# Fitting a Minibinder to an Aminopeptidase Surface

A protein surface that mixes aromatic rings with charged and polar groups poses a chemical problem: a binder must cover the rings without leaving their neighbors deprived of both water and bonding partners. A 91-residue minibinder faced such a site on an aminopeptidase from Pseudomonadota.

Target sequence: MIDPAEFPELQALLWNRDVARLIPANEAFALYERNWRFVDQTRLTTREKLLIQNLAREFGQVSF

Starting binder: SRAQLEALLPLFESLLAQAAKATTKEDFEAVFETYKTEGKAKGRDEMGFPEPSEEDAEYLANLPPEQIAPVKARRVTMFQRMIRYVKKQLQ

Here is the predicted structure of the unmutated complex.
């Protein structure tokens, strides 16, 4: 489970939803992946970059 | 298509202005309903913009007063990013 309160860009992607609610890691990855064009990469903290790296490692390219 | 992006741009600019002025739950629901219906009609989904959901609608219908300012800020941010994307595509 991922807490959106720790991740500013994930919060932006949840723009009409409750950001206090924990979300499954696969759902967090889908939000970043589907909406990557709207993520401001210059605003990513080190912590959020690590989250995205870990999510991409776990869910990104299952065909490898 | 280019025609869909050209139609979406004024819609998103209008929604940004409305979102920035919104002060009540009803204001937030009106912005969402316009994005849902007019966005769909203008090709929002075909162009890959965020799709509204029933979870979104339920949250907004029960929006706590303390969440008005944070949700407003996130909405303004997302509309600004969507407008920037459309303008880049139309260059």
């Amino acid at each position: 489970m991922i807490d959106p309160a720790e991740f500013p860009e994930l919060q932006a992607l949840l723009w009409n939803r409750d950001v206090a609610r924990l979300i499954p890691a696969n759902e967090a990855f889908a939000l970043y992946e589907r909406n990557w064009r709207f993520v401001d990469q210059t605003r990513l903290t080190t912590r959020e970059k690590l989250l995205i790296q870990n999510l991409a490692r776990e869910f990104g390219q299952v065909s490898f | 298509s280019r025609a869909q992006l050209e139609a979406l741009l004024p819609l998103f600019e209008s929604l940004l202005a409305q979102a920035a002025k919104a002060t009540t739950k009803e204001d937030f629901e009106a912005v969402f309903e316009t994005y849902k219906t007019e966005g769909k009609a203008k090709g929002r989904d075909e162009m890959g913009f965020p799709e509204p959901s029933e979870e979104d609608a339920e949250y907004l219908a029960n929006l706590p007063p303390e969440q008005i300012a944070p949700v407003k800020a996130r909405r303004v941010t997302m509309f600004q990013r969507m407008i920037r994307y459309v303008k880049k595509q139309l260059q």

The site included target W15, N16 and R17 in a loop, and target R37 and F38 in a helix. Below, residues belong to the binder unless labelled as the target's. Each design was compared with the parent sequence, the best binder up to that point. Every structure and binding effect described here was computed, not measured.

## Helix 4 and the target loop

The predicted verdict on F32M+R74K+R81E was weaker binding, and the parent sequence was kept. K74 lacked arginine's hydrogen bond to the backbone of target R17 and its contact with target V19. E81 replaced a salt bridge to target E9 with a like-charge pairing and lost a hydrogen bond to the target F38 backbone. Either loss could have outweighed M32's new contact with target W15.

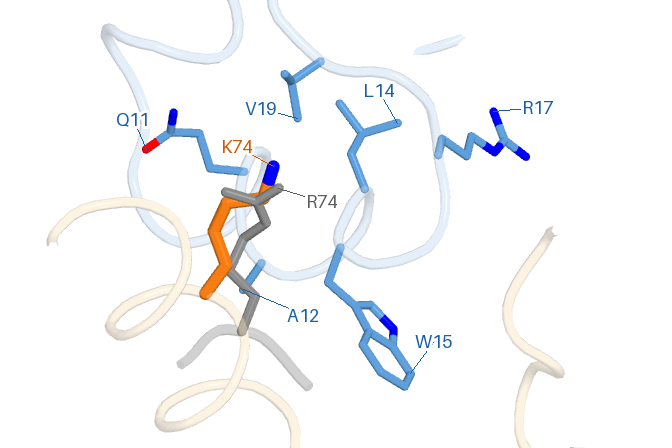
R74K near target W15, R17 and V19, with the old side chain gray, the new one orange and target residues blue. Here and below, any dashes link polar atoms that lie close in one sampled model; the text counts only contacts that most of the models share.

The binder with R74N alone was expected to bind less avidly than the parent sequence. Asparagine still touched target W15 but no longer reached target Q11, V19 or the R17 backbone. Arginine's length and hydrogen-bonding tip probably both mattered, and R74 stayed.

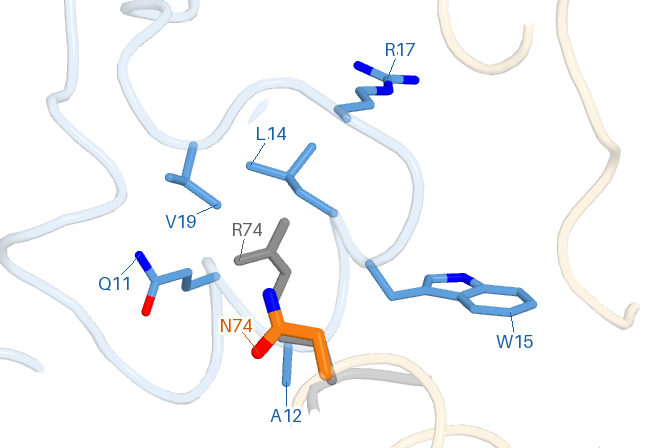
R74N beside target Q11, W15, R17 and V19.

The mutant F49M+L60T+R75Q showed enhanced predicted binding and became the parent sequence. In a binder loop, M49 kept the contact with target F38 and added a backbone hydrogen bond to target R34, while G48 gained one to target R37. T60 still touched target N16. Q75 preserved arginine's contact with target W15 and hydrogen bond to target N16, without a charge that might be costly to bury. No single mutation could be credited.

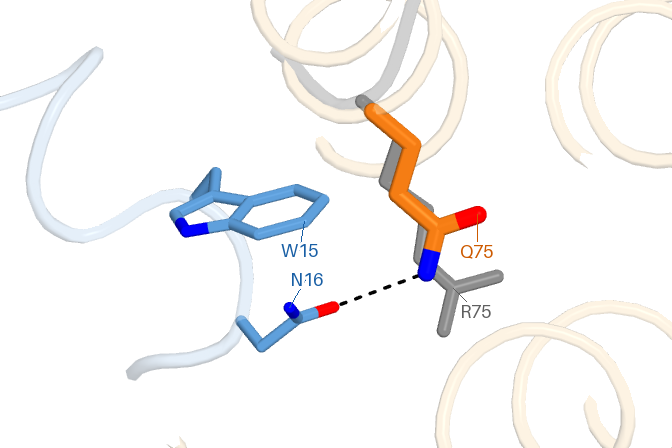
R75Q beside target W15 and N16.

## Helix 3 and its neighbors

Carrying F32H+E51D+D56E, the binder formed a weaker modelled interaction than the parent sequence did, and it was set aside. D51 retained a salt bridge to target R34, and E56 gained a hydrogen bond to target N16. However, H32 only grazed that asparagine, T60 lost it, and M82 lost target W15. The added polar bond apparently did not repay the lost packing.

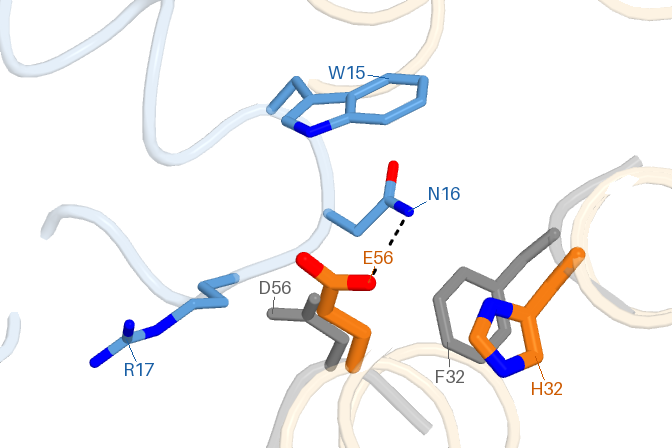
D56E and F32H near target W15, N16 and R17.

The computed effect of T60L, judged against the parent sequence, was an improvement, and this return to leucine was carried forward. Both side chains lay against target N16, and the recently gained F32 and G48 contacts disappeared, so contacts alone did not explain the result. Leucine may have suited helix 3 better than the β-branched threonine. The earlier gain therefore seemed to lie with F49M, R75Q or both.

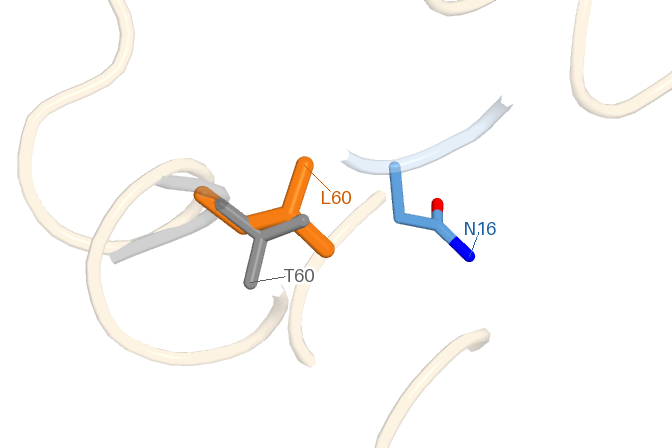
T60L beside target N16.

With E51P+E55D+L60D, predicted binding deteriorated sharply, and the parent sequence stood. P51 touched target R34 but could not form glutamate's salt bridge, and the shorter D55 lost the bridge to target R17. D60 exchanged packing against target N16 for a negative charge near target D18. Any of these electrostatic changes could have contributed.

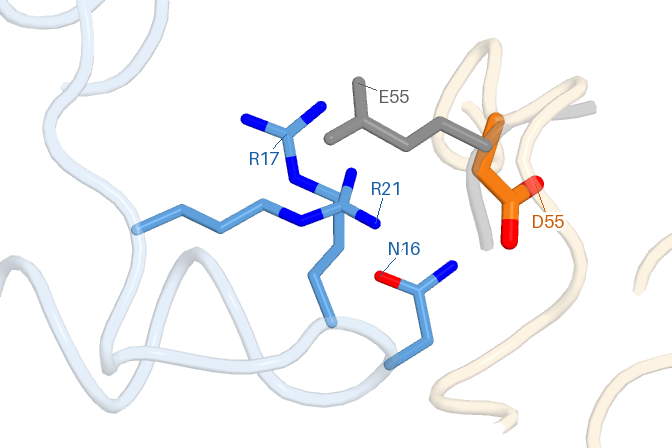
E55D near target N16, R17 and R21.

For Y35W+D56S+L60I, the computed verdict was much weaker binding, and the mutations were dropped. W35 in helix 2 still met target W15, and S56 and I60 still met target N16, but positions 55 and 56 stopped packing against target R17. These modest changes did not fully explain so large a decline; tryptophan's bulk or isoleucine's branching may also have fitted poorly.

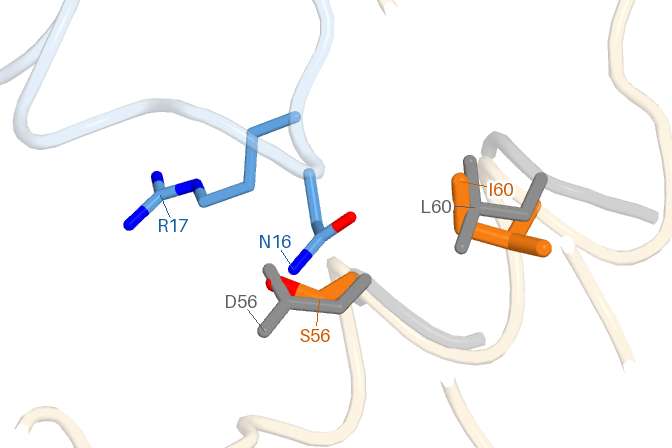
D56S and L60I beside target N16 and R17.

## The binding face of helix 4

The binder with R74Y was expected to bind far less avidly than the parent sequence and was not kept. Tyrosine lay against target Q11, A12 and W15 and hydrogen-bonded to that glutamine, but gave up target V19 and the bond to the target R17 backbone. Lysine and asparagine had lost the same interactions, suggesting that arginine's hold on the loop mattered more than new contacts nearby.

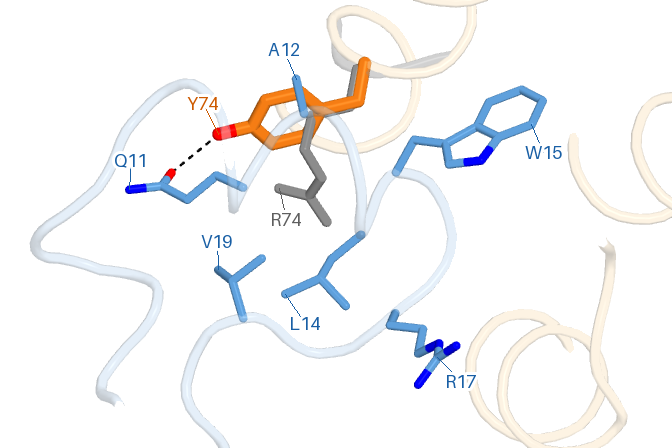
R74Y among target Q11, A12, W15, R17 and V19.

The mutant R81H showed greatly diminished predicted binding, so arginine remained. Histidine made a hydrogen bond to target E9 in place of the salt bridge, and touched target F38 without bonding to its backbone. Like glutamate before it, histidine probably lacked the reach and positive charge to serve both partners.

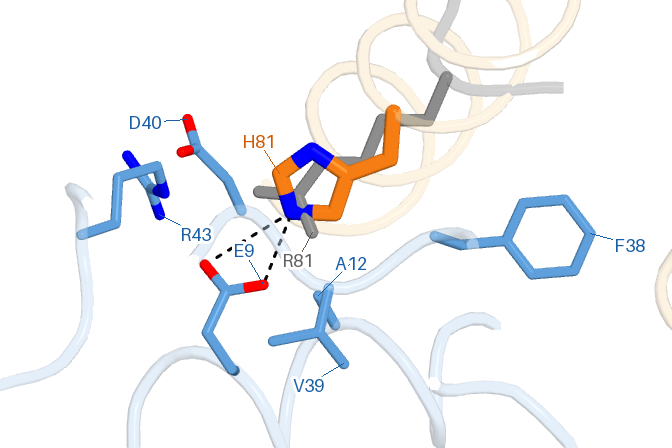
R81H near target E9, F38, D40 and R43.

Carrying M78A, the binder formed a far weaker modelled interaction, and the parent sequence was retained. Methionine had spanned target A12, W15 and F38, whereas alanine reached only the tryptophan. M82 also lost target F38. Truncation probably left a gap in the hydrophobic center of the interface.

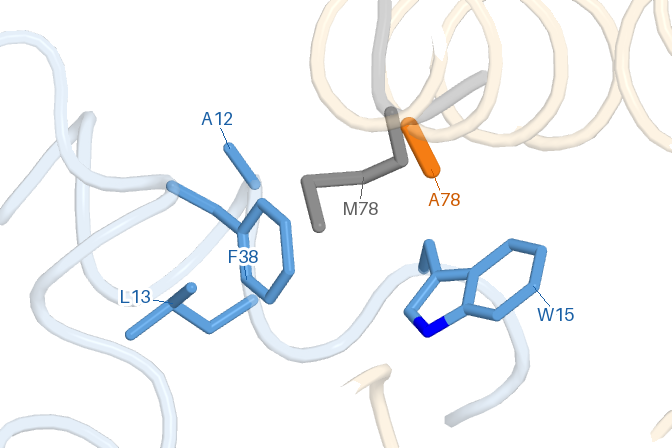
M78A beside target A12, W15 and F38.

## Helix 1 and the interface rim

The predicted effect of Q18K was neutral, and the mutation was not adopted. Neither glutamine nor lysine made a lasting target contact from this position in helix 1, consistent with a site tolerant of added charge.

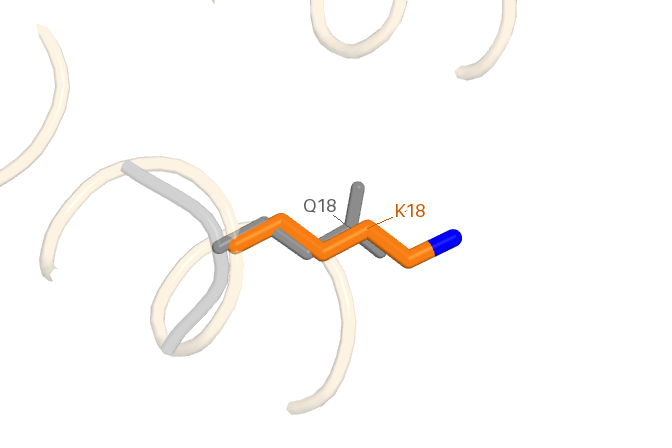
Q18K, with no target residue close enough to be drawn.

With Y85R, computed binding deteriorated relative to the parent sequence, which was kept. Arginine in this helix 4 position still lay against target R37 and F38, but brought its positive charge near that of target R37. M47 also lost its backbone hydrogen bond to that residue. The neutral ring probably provided packing without repulsion.

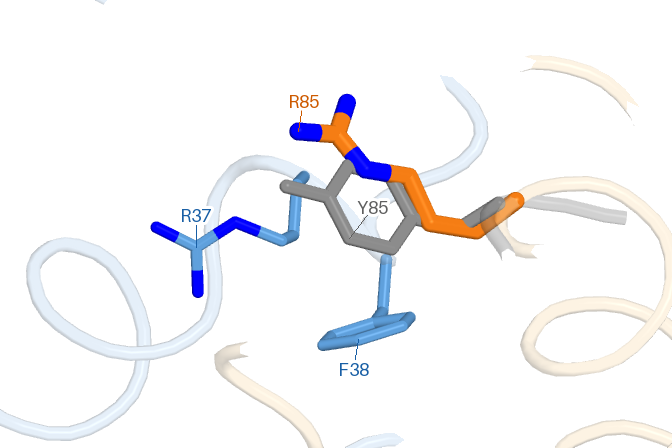
Y85R beside target R37 and F38.

The verdict on Q4A was improved predicted binding, and this design became the parent sequence. Neither residue made a steady target contact, so the interface offered no explanation. Alanine favors helices and may have stabilized helix 1.

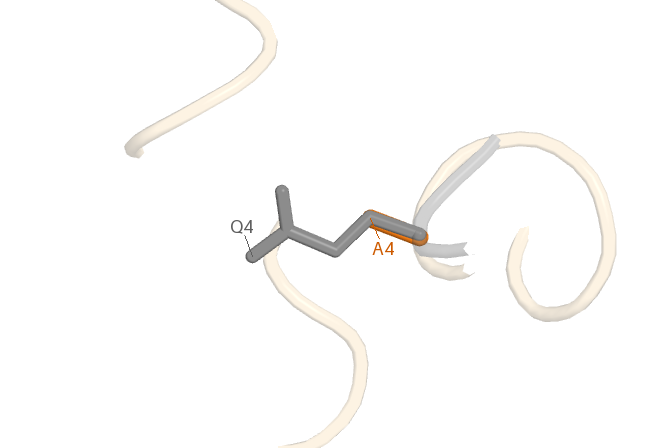
Q4A, with no target residue near enough to show.

## Packing around target W15 and N16

The binder with L60A was expected to bind far less avidly than the parent sequence, so leucine stayed. Alanine lost the contact with target N16. Because alanine also favors helices, helix preference alone could not account for leucine's advantage. Taken with the threonine, aspartate and isoleucine designs, the result suggested a need for nonpolar reach without β-branching, although the last two carried other mutations.

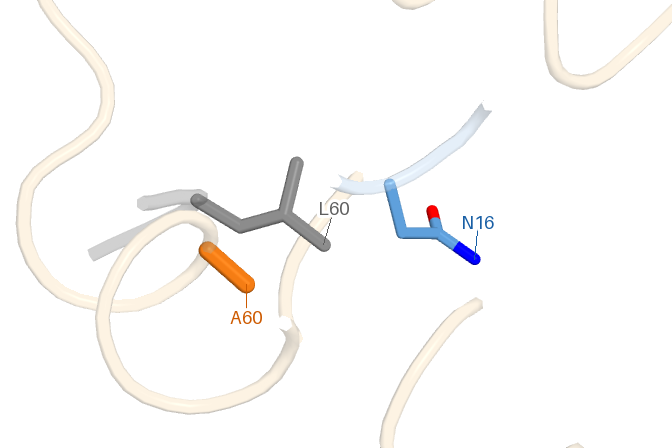
L60A beside target N16.

The mutant M78F showed greatly diminished computed binding and was discarded. Phenylalanine kept target W15 but lost target A12 and F38. P50 and M82 also lost target W15, and R81 lost its bond to the target F38 backbone. With both a small side chain and a rigid ring disfavored, this position appeared to need methionine's flexible shape.

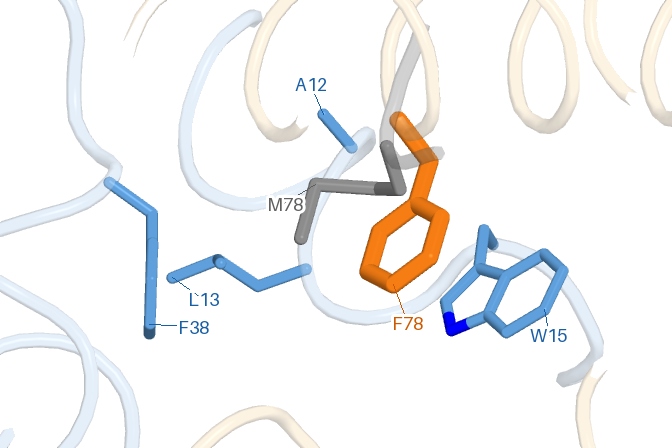
M78F among target A12, L13, W15 and F38.

Carrying F32E+Y35S+F79L, the binder formed a much weaker predicted interaction than the parent sequence, which remained in place. E32 gained a hydrogen bond to target N16, but S35 lost target W15 and L79 scarcely reached it. P50 also lost target W15 and F38. Removing three rings probably opened the tryptophan's pocket and may have loosened the binder's own core, though the individual effects were not separated.

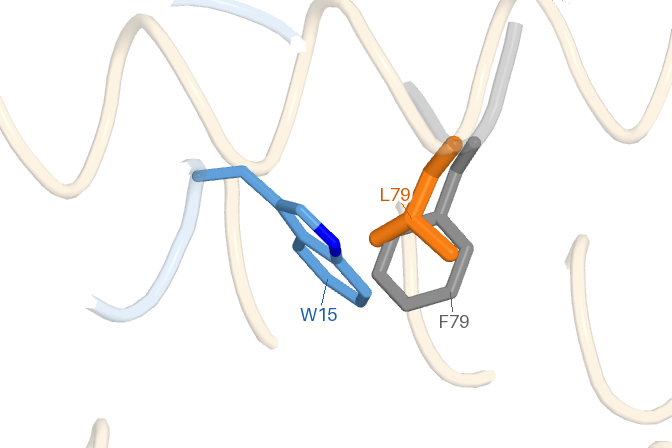
F79L beside target W15.

## The whole interface

The best design was Q4A+F49M+R75Q, predicted to bind far better than the starting binder, with a confidently modelled interface.

Final binder: SRAALEALLPLFESLLAQAAKATTKEDFEAVFETYKTEGKAKGRDEMGMPEPSEEDAEYLANLPPEQIAPVKARQVTMFQRMIRYVKKQLQ

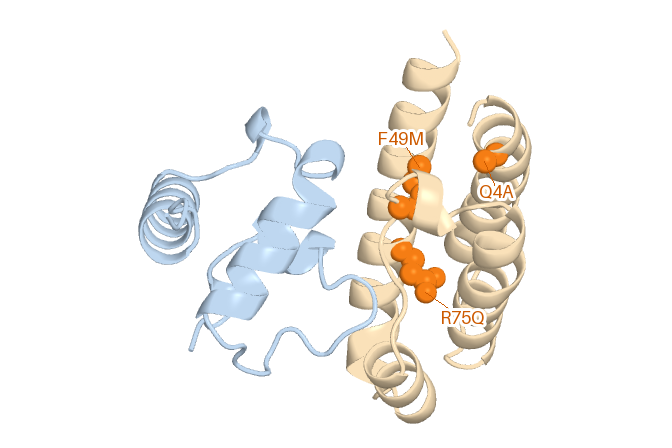
The final complex, with the target pale blue, the binder pale orange and side chains that differ from the start as orange spheres.

The predictions favored a fitted hydrophobic surface over target W15 and F38, with flexible M78 at its center, neutral aromatic Y85 at its edge and, on evidence from combined mutations, aromatic Y35 and F79. They favored long arginines at 74, for the target R17 backbone, and at 81, for target E9 and the target F38 backbone, together with leucine at 60 against target N16. M49 and Q75 were favored as a pair, as was A4 away from the interface. Support for keeping acidic E51, E55 and D56 near the target's arginines came only from combined mutations.

The predictions disfavored replacing either anchoring arginine, shrinking L60, shrinking or stiffening M78, and placing like charges beside target E9, D18 or R37. They also weighed against trading established packing for an extra hydrogen bond to target N16.